The target is a DUF4189 domain-containing protein from Pseudomonadota, possibly just one domain of it.

Target sequence: MTPNYNNTPPPMPQQPAGEWITRWGAIGGNAPKGILGVSTGMPTEQAAIQAALADCRSKGGGSGCKLDISYYNQCAVLVTGNKLYNTSSAATVEQAAAKSLAVCQKADVNCRVHYSACSLPEFVRP

Starting antibody Fv, numbered sequentially along each chain: VH: QVQLQQSGAELVRPGASVTLSCKASGYTFTNYFMHWVKQTPVHGLEWIGTILAKYDYTAYNQKFKGKAILTAGKSSSTAYMELRSLTSEDSAVYYCTGGPISTGYWGQGTLVTVSA VL: DVVMTQTPLSLPVSLGDQASISCRSSQSSLFIQGISLFHWYLQKPGQSPNLLIYKVSNRFSGVPDRFSGSGSGTDFTLKISRVEAEDLGVYFCSQDNVDTDTFGGGTKLEIK

Backbone model:
């Protein structure tokens, strides 16, 4: 019995063309308690919002959990300072961060990106 | 102590370009926006635009898009502004301003004179 | 598109006088959690502008308490309770907006 030195798989049938699918995310939380709830890669806005709020509740946010932002095919950030926070979305984390840092640095001190994520379009094959 | 040290005066011909610099010290340059401001007797102070070096982010006053180009050297803590296609309308004093408190610190200004 | 109007354009005073400078904007500044992003600067002769008051009423480091800022919406005021020689120069207001920051045209504080 001789080993098979051809490790390449057999040729697969050429797959049909796929498509780009919209992906949603959301950021929410209970700001007085400092609890963050998030979601990414969701098929709909409603699913993203519900997942972010459920995430917040699972961490102890209770009935105080509320939506801050929902976004699709983009990136989002949460920037925090000493007293204020701000969320933004944009095509890249860098763009979203700069938008929220501009707001935070005009009004507060010790501004930093606390959370960032992307929900970019997903290529799906049948 | 925060300091913003600007490059020296420029005497340039119409149609040329010039690059002004602003070296920051006394704070973490890349974490804070640096703004550029034009001053003339006719128009007073005009905001040109801003740069956040950490993210290579720029934003411009629409009036100055195409005229001004903002860049930064992160390791040198230096902001740059290129002024293109100079005309007599570009003769002005140009300031950089920024720091941990927005517009809390200003450079000494750079006089640009456009003369045939 | 944002127009900021300072009044008066020139303010002659005697040392020790109270002084008041007004700034009106055609459009409200950015307003973040109860804070208007509206600022005041002093430019002394031969110098760059210096931040005096930020976010309506906060004195910048080293600014004497004879300076005070107030206002809301589109109307803002800078007051100097007792003018001193070192206060002479041109005062500018400014506000932050979404797409640009805007400065007023200036008020020259000068001795009668």
């Amino acid at each position: 019995m001789t080993p098979n030195y051809n490790n390449t798989p057999p040729p697969m049938p050429q797959q049909p063309a796929g498509e780009w699918i919209t992906r949603w995310g959301a950021i929410g939380g209970n700001a007085p308690k400092g609890i963050l709830g998030v979601s990414t890669g969701m098929p709909t806005e409603q699913a993203a919002i519900q997942a972010a709020l459920a995430d917040c509740r699972s961490k102890g946010g209770g009935s105080g959990c509320k939506l801050d932002i929902s976004y699709y095919n983009q990136c989002a950030v949460l920037v925090t300072g000493n007293k204020l926070y701000n969320t933004s979305s944009a095509a890249t984390v860098e763009q979203a961060a700069a938008k929220s840092l501009a707001v935070c640095q005009k009004a507060d001190v010790n501004c930093r990106v606390h959370y960032s994520a992307c929900s970019l379009p997903e290529f799906v094959r049948p | 102590q925060v300091q913003l040290q600007q490059s020296g005066a420029e005497l340039v011909r119409p149609g040329a370009s010039v690059t002004l610099s602003c070296k920051a010290s006394g704070y973490t340059f890349t974490n804070y926006f640096m703004h550029w401001v034009k001053q003339t007797p006719v128009h007073g102070l005009e905001w040109i635009g801003t740069i956040l070096a950490k993210y290579d982010y720029t934003a411009y006053n629409q009036k100055f898009k195409g005229k001004a180009i903002l860049t930064a050297g992160k390791s040198s803590s230096t902001a740059y502004m290129e002024l293109r296609s100079l005309t007599s309308e570009d003769s002005a004093v140009y300031y950089c301003t920024g720091g941990p408190i927005s517009t809390g610190y200003w450079g000494q200004g750079t006089l640009v004179t456009v003369s045939a | 598109d944002v127009v900021m109007t300072q009044t008066p354009l020139s303010l002659p005073v005697s040392l020790g006088d109270q002084a008041s400078i007004s700034c009106r904007s055609s459009q409200s500044s950015l307003f973040i959690q109860g804070i208007s992003l509206f600022h005041w600067y002093l430019q002394k002769p031969g110098q760059s502008p210096n931040l005096l008051i930020y976010k309506v009423s906060n004195r910048f480091s080293g600014v004497p308490d004879r300076f005070s800022g107030s206002g809301s919406g589109t109307d803002f005021t800078l007051k100097i309770s007792r003018v001193e020689a070192e206060d002479l120069g041109v005062y500018f207001c400014s506000q932050d907006n979404v797409d640009t920051d805007t400065f007023g045209g200036g008020t020259k504080l000068e001795i009668k």

The structures and the effects of every mutation are inferred by computation, not measured.

The first mutant combines heavy-chain Y55F in CDR-H2 with light-chain I32M in CDR-L1. The tyrosine lies against target E94, A97 and L101, and the isoleucine meets V103 and A107 farther along the same helix. The pair is predicted to destabilize the complex, so the starting design remains the incumbent, the best so far. No reliable binding pose emerges, and either the lost hydroxyl or the more flexible methionine could be responsible.

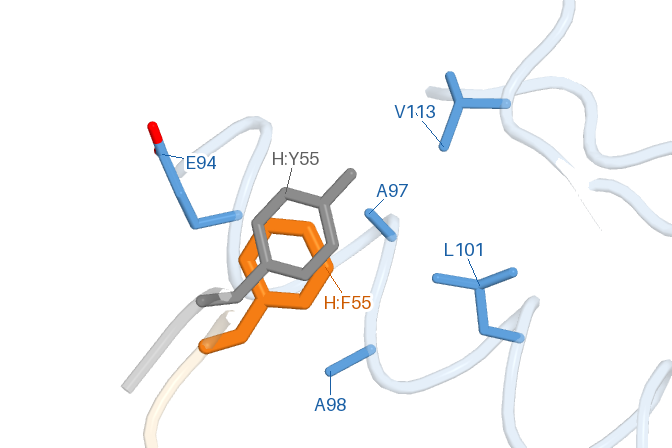
Heavy-chain Y55F near target E94, A97, A98, L101 and V113, with the old side chain gray, the new one orange and target residues blue. Each close-up shows one of several predicted models, with close polar atoms joined by dashes; only those that persist from model to model count as bonds in the text.

Heavy-chain S102T alters a CDR-H3 serine that grazes target Q105, while light-chain D101Y replaces a CDR-L3 aspartate salt-bridged to target K106. Together they are predicted to be very damaging, and the antibody's placement becomes uncertain. Trading a charge partner for a bulky ring may contribute, but the threonine cannot be excluded.

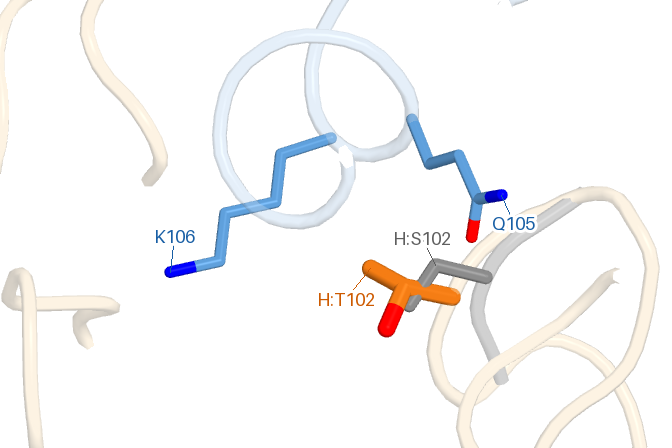
Heavy-chain S102T beside target Q105 and K106.

Heavy-chain N31, in CDR-H1, hydrogen-bonds to target Q105 through its backbone. The mutation N31S is predicted to be tolerated, with essentially no change, and is not kept. Serine makes the same bond, as expected of a main-chain interaction.

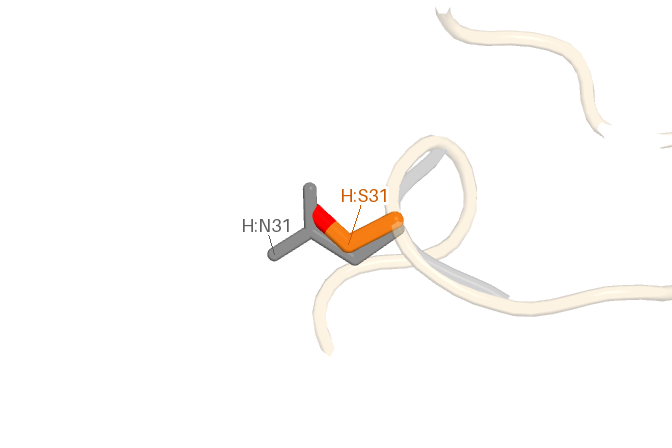
Heavy-chain N31S, with no target residue close enough to be drawn.

Heavy-chain N31K changes that same Q105 partner, this time alongside heavy-chain Y57F, at a CDR-H2 tyrosine resting on target A98. This mutant is predicted to destabilize the complex. With no trustworthy pose, the added positive charge and the missing hydroxyl both remain suspects.

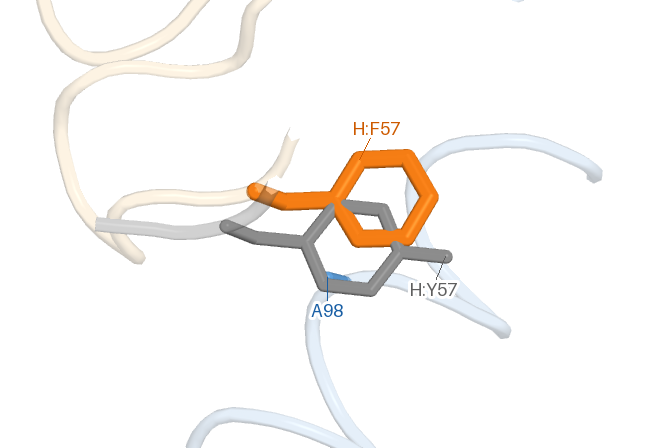
Heavy-chain Y57F next to target A98.

Light-chain D96W and D101S replace two CDR-L3 aspartates that form salt bridges with target K106, the first also lying against it. The prediction is severe destabilization, without a dependable pose. Removing both negative charges while placing a tryptophan beside the lysine plausibly disrupts the site that receives it.

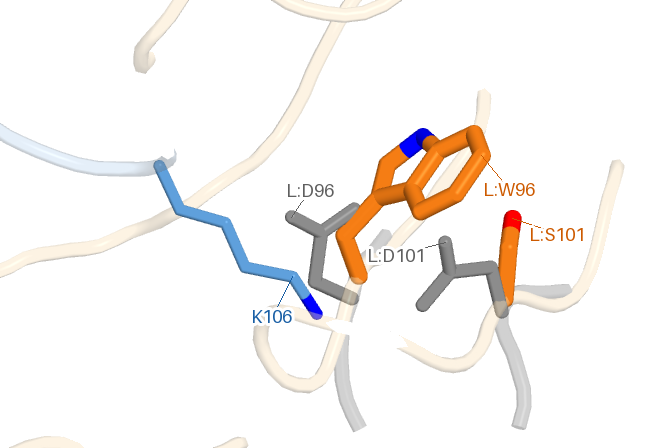
Light-chain D96W and D101S near target K106, with the mutant laid onto the earlier design's pose.

Heavy-chain F33, in CDR-H1, covers target A98, L101 and A102, and light-chain Q33, in CDR-L1, touches target L84. Combining heavy-chain F33P with light-chain Q33N is predicted to be damaging. The binding mode is unresolved. Proline constrains the backbone and lacks an amide hydrogen, while asparagine has less reach than glutamine, and either could matter.

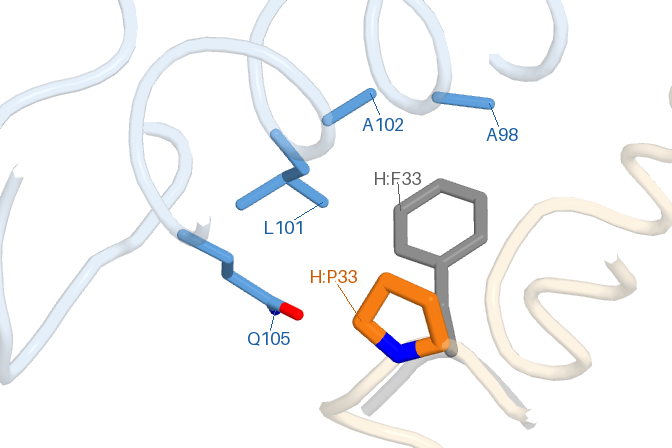
Heavy-chain F33P by target A98, L101, A102 and Q105, with the mutant laid onto the earlier design's pose.

In CDR-H3, heavy-chain I101 only brushes target V109. Its mutation to serine, I101S, is predicted to stabilize the complex and gives a new incumbent. The serine lightly contacts target Q105 and V109, and neighbouring heavy-chain S102 now meets target A107. Shedding a little-used hydrophobic side chain may let the loop settle closer.

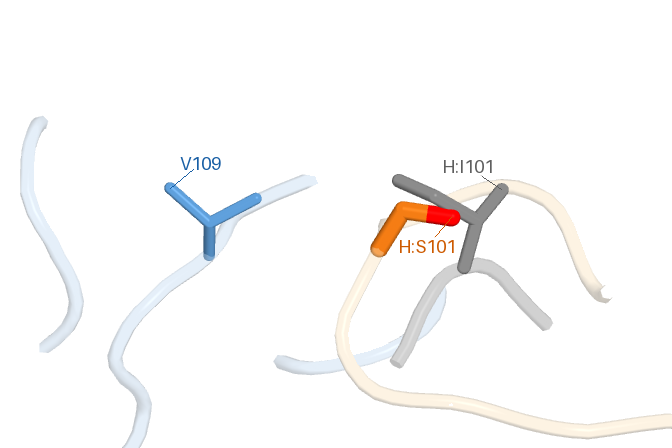
Heavy-chain I101S near target V109.

The next mutant carries heavy-chain F33T and S102Y. In the incumbent, the phenylalanine covers target A98, L101 and A102 and makes a backbone hydrogen bond to Q105, while the serine touches A107. A large stabilization is predicted, and both mutations are carried forward.

The threonine retains the contact with target A102 and the backbone bond, and the tyrosine spreads over target K106, A107, D108 and V109. Heavy-chain Y55 gains target A98, and light-chain F31 gains V103 and K106. Meanwhile heavy-chain Y32 eases away from target Q105 and light-chain D96 from K106. Less bulk against the helix and more at its end may seat the antibody better, though the credit cannot be divided.

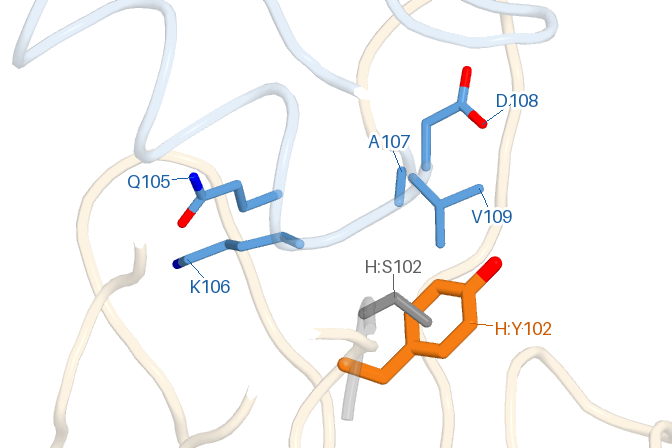
Heavy-chain S102Y among target Q105, K106, A107, D108 and V109.

Light-chain L37, in CDR-L1, sits against target K106 and A107. Changing it to its isomer, L37I, is predicted to destabilize the complex, and the leucine stays. Isoleucine touches the same residues, so the contacts offer no explanation, although branching nearer the backbone may fit less well.

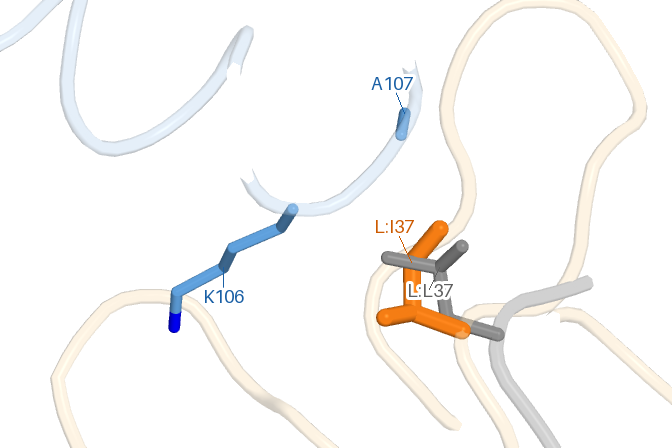
Light-chain L37I against target K106 and A107.

Heavy-chain Y32F alters a CDR-H1 ring that now only skims target Q105, and light-chain D96T replaces an aspartate left without a consistent target partner. The combination is predicted to be advantageous and becomes the incumbent. The phenylalanine still skims Q105, while the threonine lies against target K106. Heavy-chain Y102 loses target A107 and V109, and light-chain D101 loses its salt bridge to K106, so that bridge appears dispensable here. A neutral side chain may nestle against the lysine better than an unpaired charge, but neither mutation is tested alone.

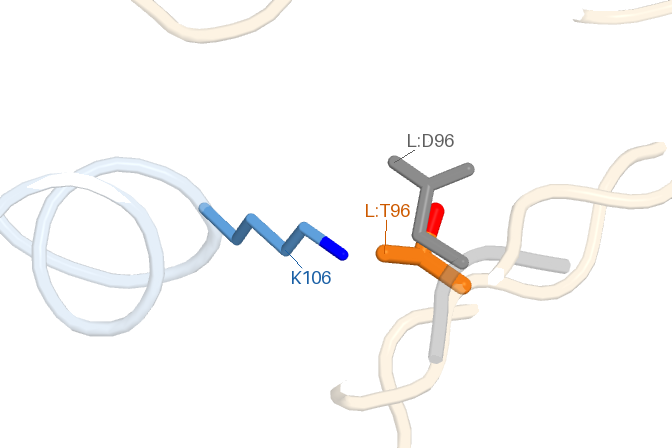
Light-chain D96T beside target K106.

Light-chain L37D puts a negative charge in place of the leucine touching target K106 and A107. It is predicted to be damaging and is dropped. The aspartate keeps only A107, although light-chain I32 gains target L84 and the salt bridge from light-chain D101 to K106 returns. A lysine has a long hydrocarbon stem as well as a charged tip, and this position seems better suited to covering the stem.

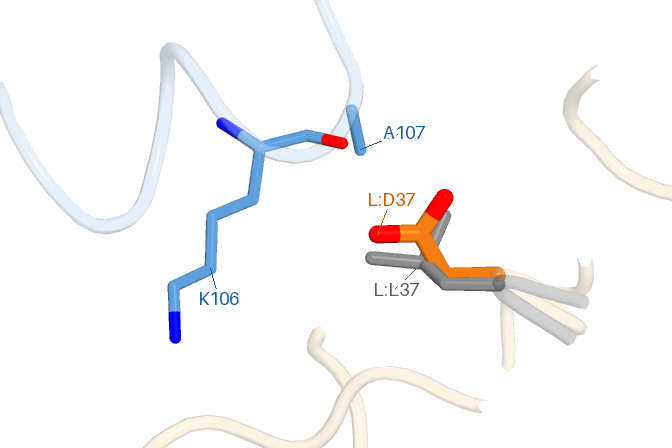
Light-chain L37D near target K106 and A107.

Heavy-chain T33F is now paired with light-chain Q33N. The threonine touches target A102 and hydrogen-bonds to Q105 through both backbone and side chain. The glutamine lies on target L84 and Y85 and bonds to the Y85 backbone. Destabilization is predicted, and neither mutation is kept.

Phenylalanine regains target A98 and L101 but cannot make the side-chain bond, and asparagine hardly reaches L84 or Y85. The antibody shifts. Heavy-chain F32 and Y102 gain contacts near the helix end, but heavy-chain Y55 loses target A98 and L101, and Y57 loses K99. The lost hydrogen bonds and the displaced CDR-H2 may both count.

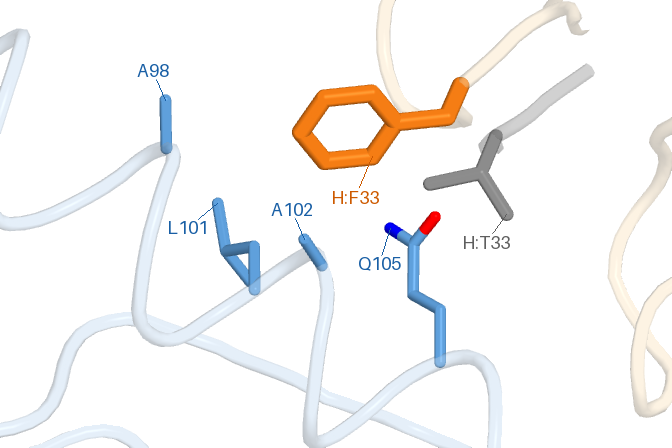
Heavy-chain T33F against target A98, L101, A102 and Q105.

Heavy-chain F32E replaces the ring that skims target Q105 with a carboxylate. This mutation is predicted to destabilize the complex sharply. Glutamate makes the same faint contact, and heavy-chain Y102 and light-chain K55 both gain target A107, so the contacts do not account for the loss. A ring here, whether tyrosine or phenylalanine, may support the antibody's own loops.

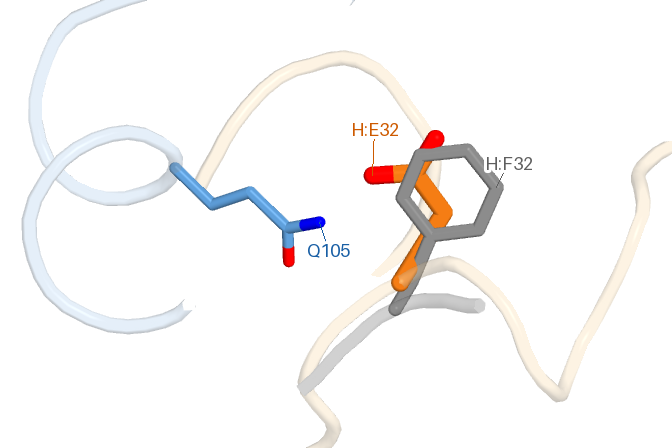
Heavy-chain F32E near target Q105.

Light-chain V98, in CDR-L3, hydrogen-bonds to target K106 through its backbone. For V98D, the predicted effect is highly damaging. The aspartate finds no lasting target contact, light-chain N97 loses its own backbone bond to K106, and light-chain F31 and L37 lose touch with that lysine. Light-chain K55 gains target A107 and the light-chain D101 salt bridge reappears, but these do not compensate. The new charge probably disturbs the loop that holds the lysine.

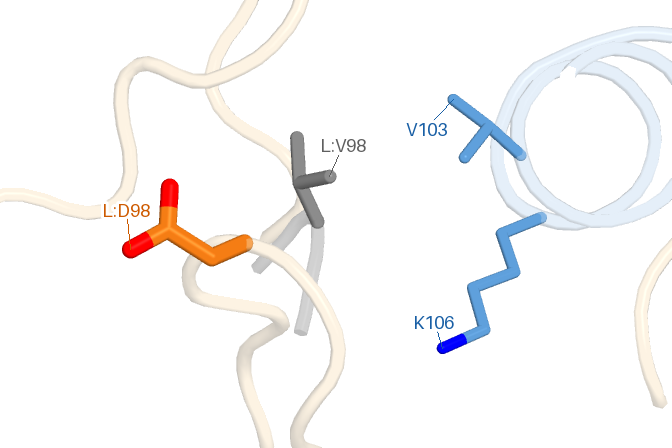
Light-chain V98D near target V103 and K106.

Heavy-chain L52I changes a CDR-H2 leucine resting on target A98, and light-chain D99T changes a CDR-L3 aspartate at the fringe of target K106. The pair is predicted to destabilize the complex greatly. Yet isoleucine keeps A98 and adds A102, threonine stays at the fringe of K106, and heavy-chain Y102 gains target A107, D108 and V109. These contacts leave the result unexplained, and either mutation could be the cause.

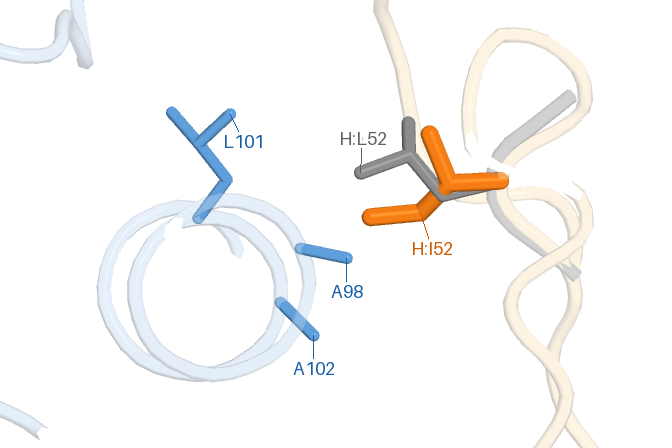
Heavy-chain L52I by target A98, L101 and A102.

Heavy-chain L52V shortens that leucine on target A98, with no accompanying mutation. It is predicted to be very damaging, and the incumbent stands. Valine still touches A98, but heavy-chain Y57 loses target A102 and light-chain F31 loses K106 and A107. Heavy-chain F32 and Y102 draw closer to target Q105, the latter bonding backbone to backbone and also gaining A107. Valine and isoleucine both branch at the beta carbon, which may seat the helix less well than leucine does.

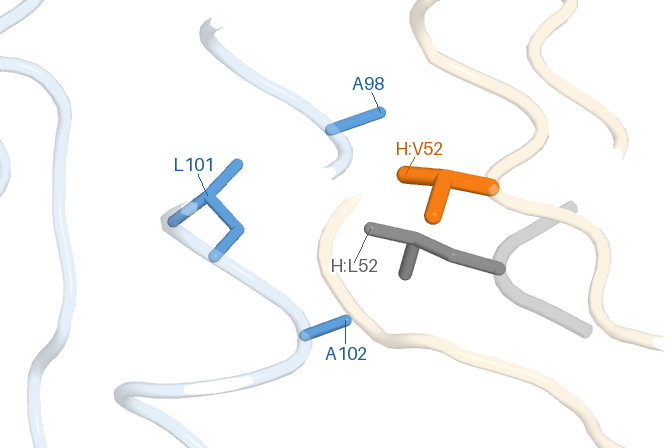
Heavy-chain L52V by target A98, L101 and A102.

Light-chain L37R introduces a long, positive side chain where leucine meets target K106 and A107. Strong destabilization is predicted, and no credible pose is found. Crowding and repulsion from the lysine are both plausible, consistent with a site that prefers leucine's shape and neutrality.

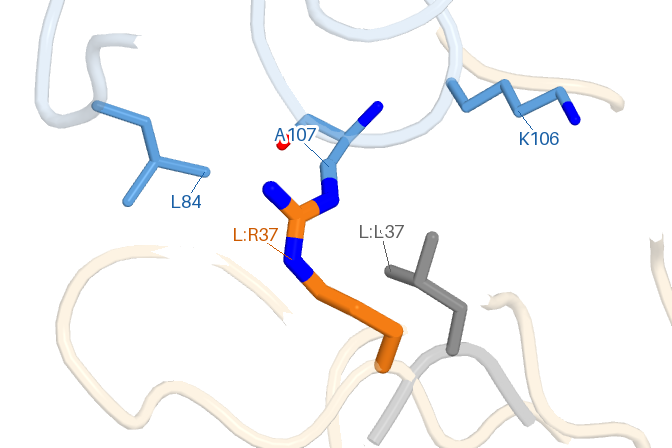
Light-chain L37R near target L84, K106 and A107.

The best design overall carries heavy-chain Y32F, F33T, I101S and S102Y with light-chain D96T. It has a confidently modelled interface and is predicted to form a much more stable complex than the starting antibody.

Final sequence: VH: QVQLQQSGAELVRPGASVTLSCKASGYTFTNFTMHWVKQTPVHGLEWIGTILAKYDYTAYNQKFKGKAILTAGKSSSTAYMELRSLTSEDSAVYYCTGGPSYTGYWGQGTLVTVSA VL: DVVMTQTPLSLPVSLGDQASISCRSSQSSLFIQGISLFHWYLQKPGQSPNLLIYKVSNRFSGVPDRFSGSGSGTDFTLKISRVEAEDLGVYFCSQTNVDTDTFGGGTKLEIK

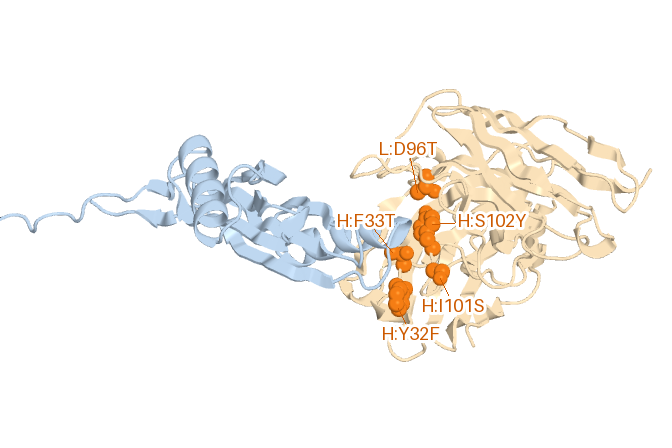
The final complex, with the target pale blue, the antibody pale orange and side chains that differ from the start as orange spheres.

The predictions favor a binder that follows the target helix from E94 to A107. Its alanine-rich face takes heavy-chain L52, Y55 and Y57, a leucine and two aromatic rings. Target Q105 takes hydrogen bonds from the heavy-chain N31 backbone and from a small polar residue, heavy-chain T33. Nearby, the favored heavy chain has an aromatic residue at 32, a small one at 101 and tyrosine at 102.

Target K106 is best enclosed by neutral side chains, heavy-chain Y102 and light-chain F31, L37 and T96, with hydrogen bonds from the backbones of light-chain N97 and V98. At the edges, light-chain K55 bonds to the backbone of target A107, and light-chain Q33 has the length to reach that of Y85.

The predictions disfavor beta-branched residues at heavy-chain 52 and light-chain 37, either charge at light-chain 37, and acids at heavy-chain 32 or light-chain 98. They also counsel caution with light-chain D99 and D101, replaced only in double mutants that fare much worse. Above all, they favor preserving the fit around the helix and its lysine over simply adding contacts or a salt bridge.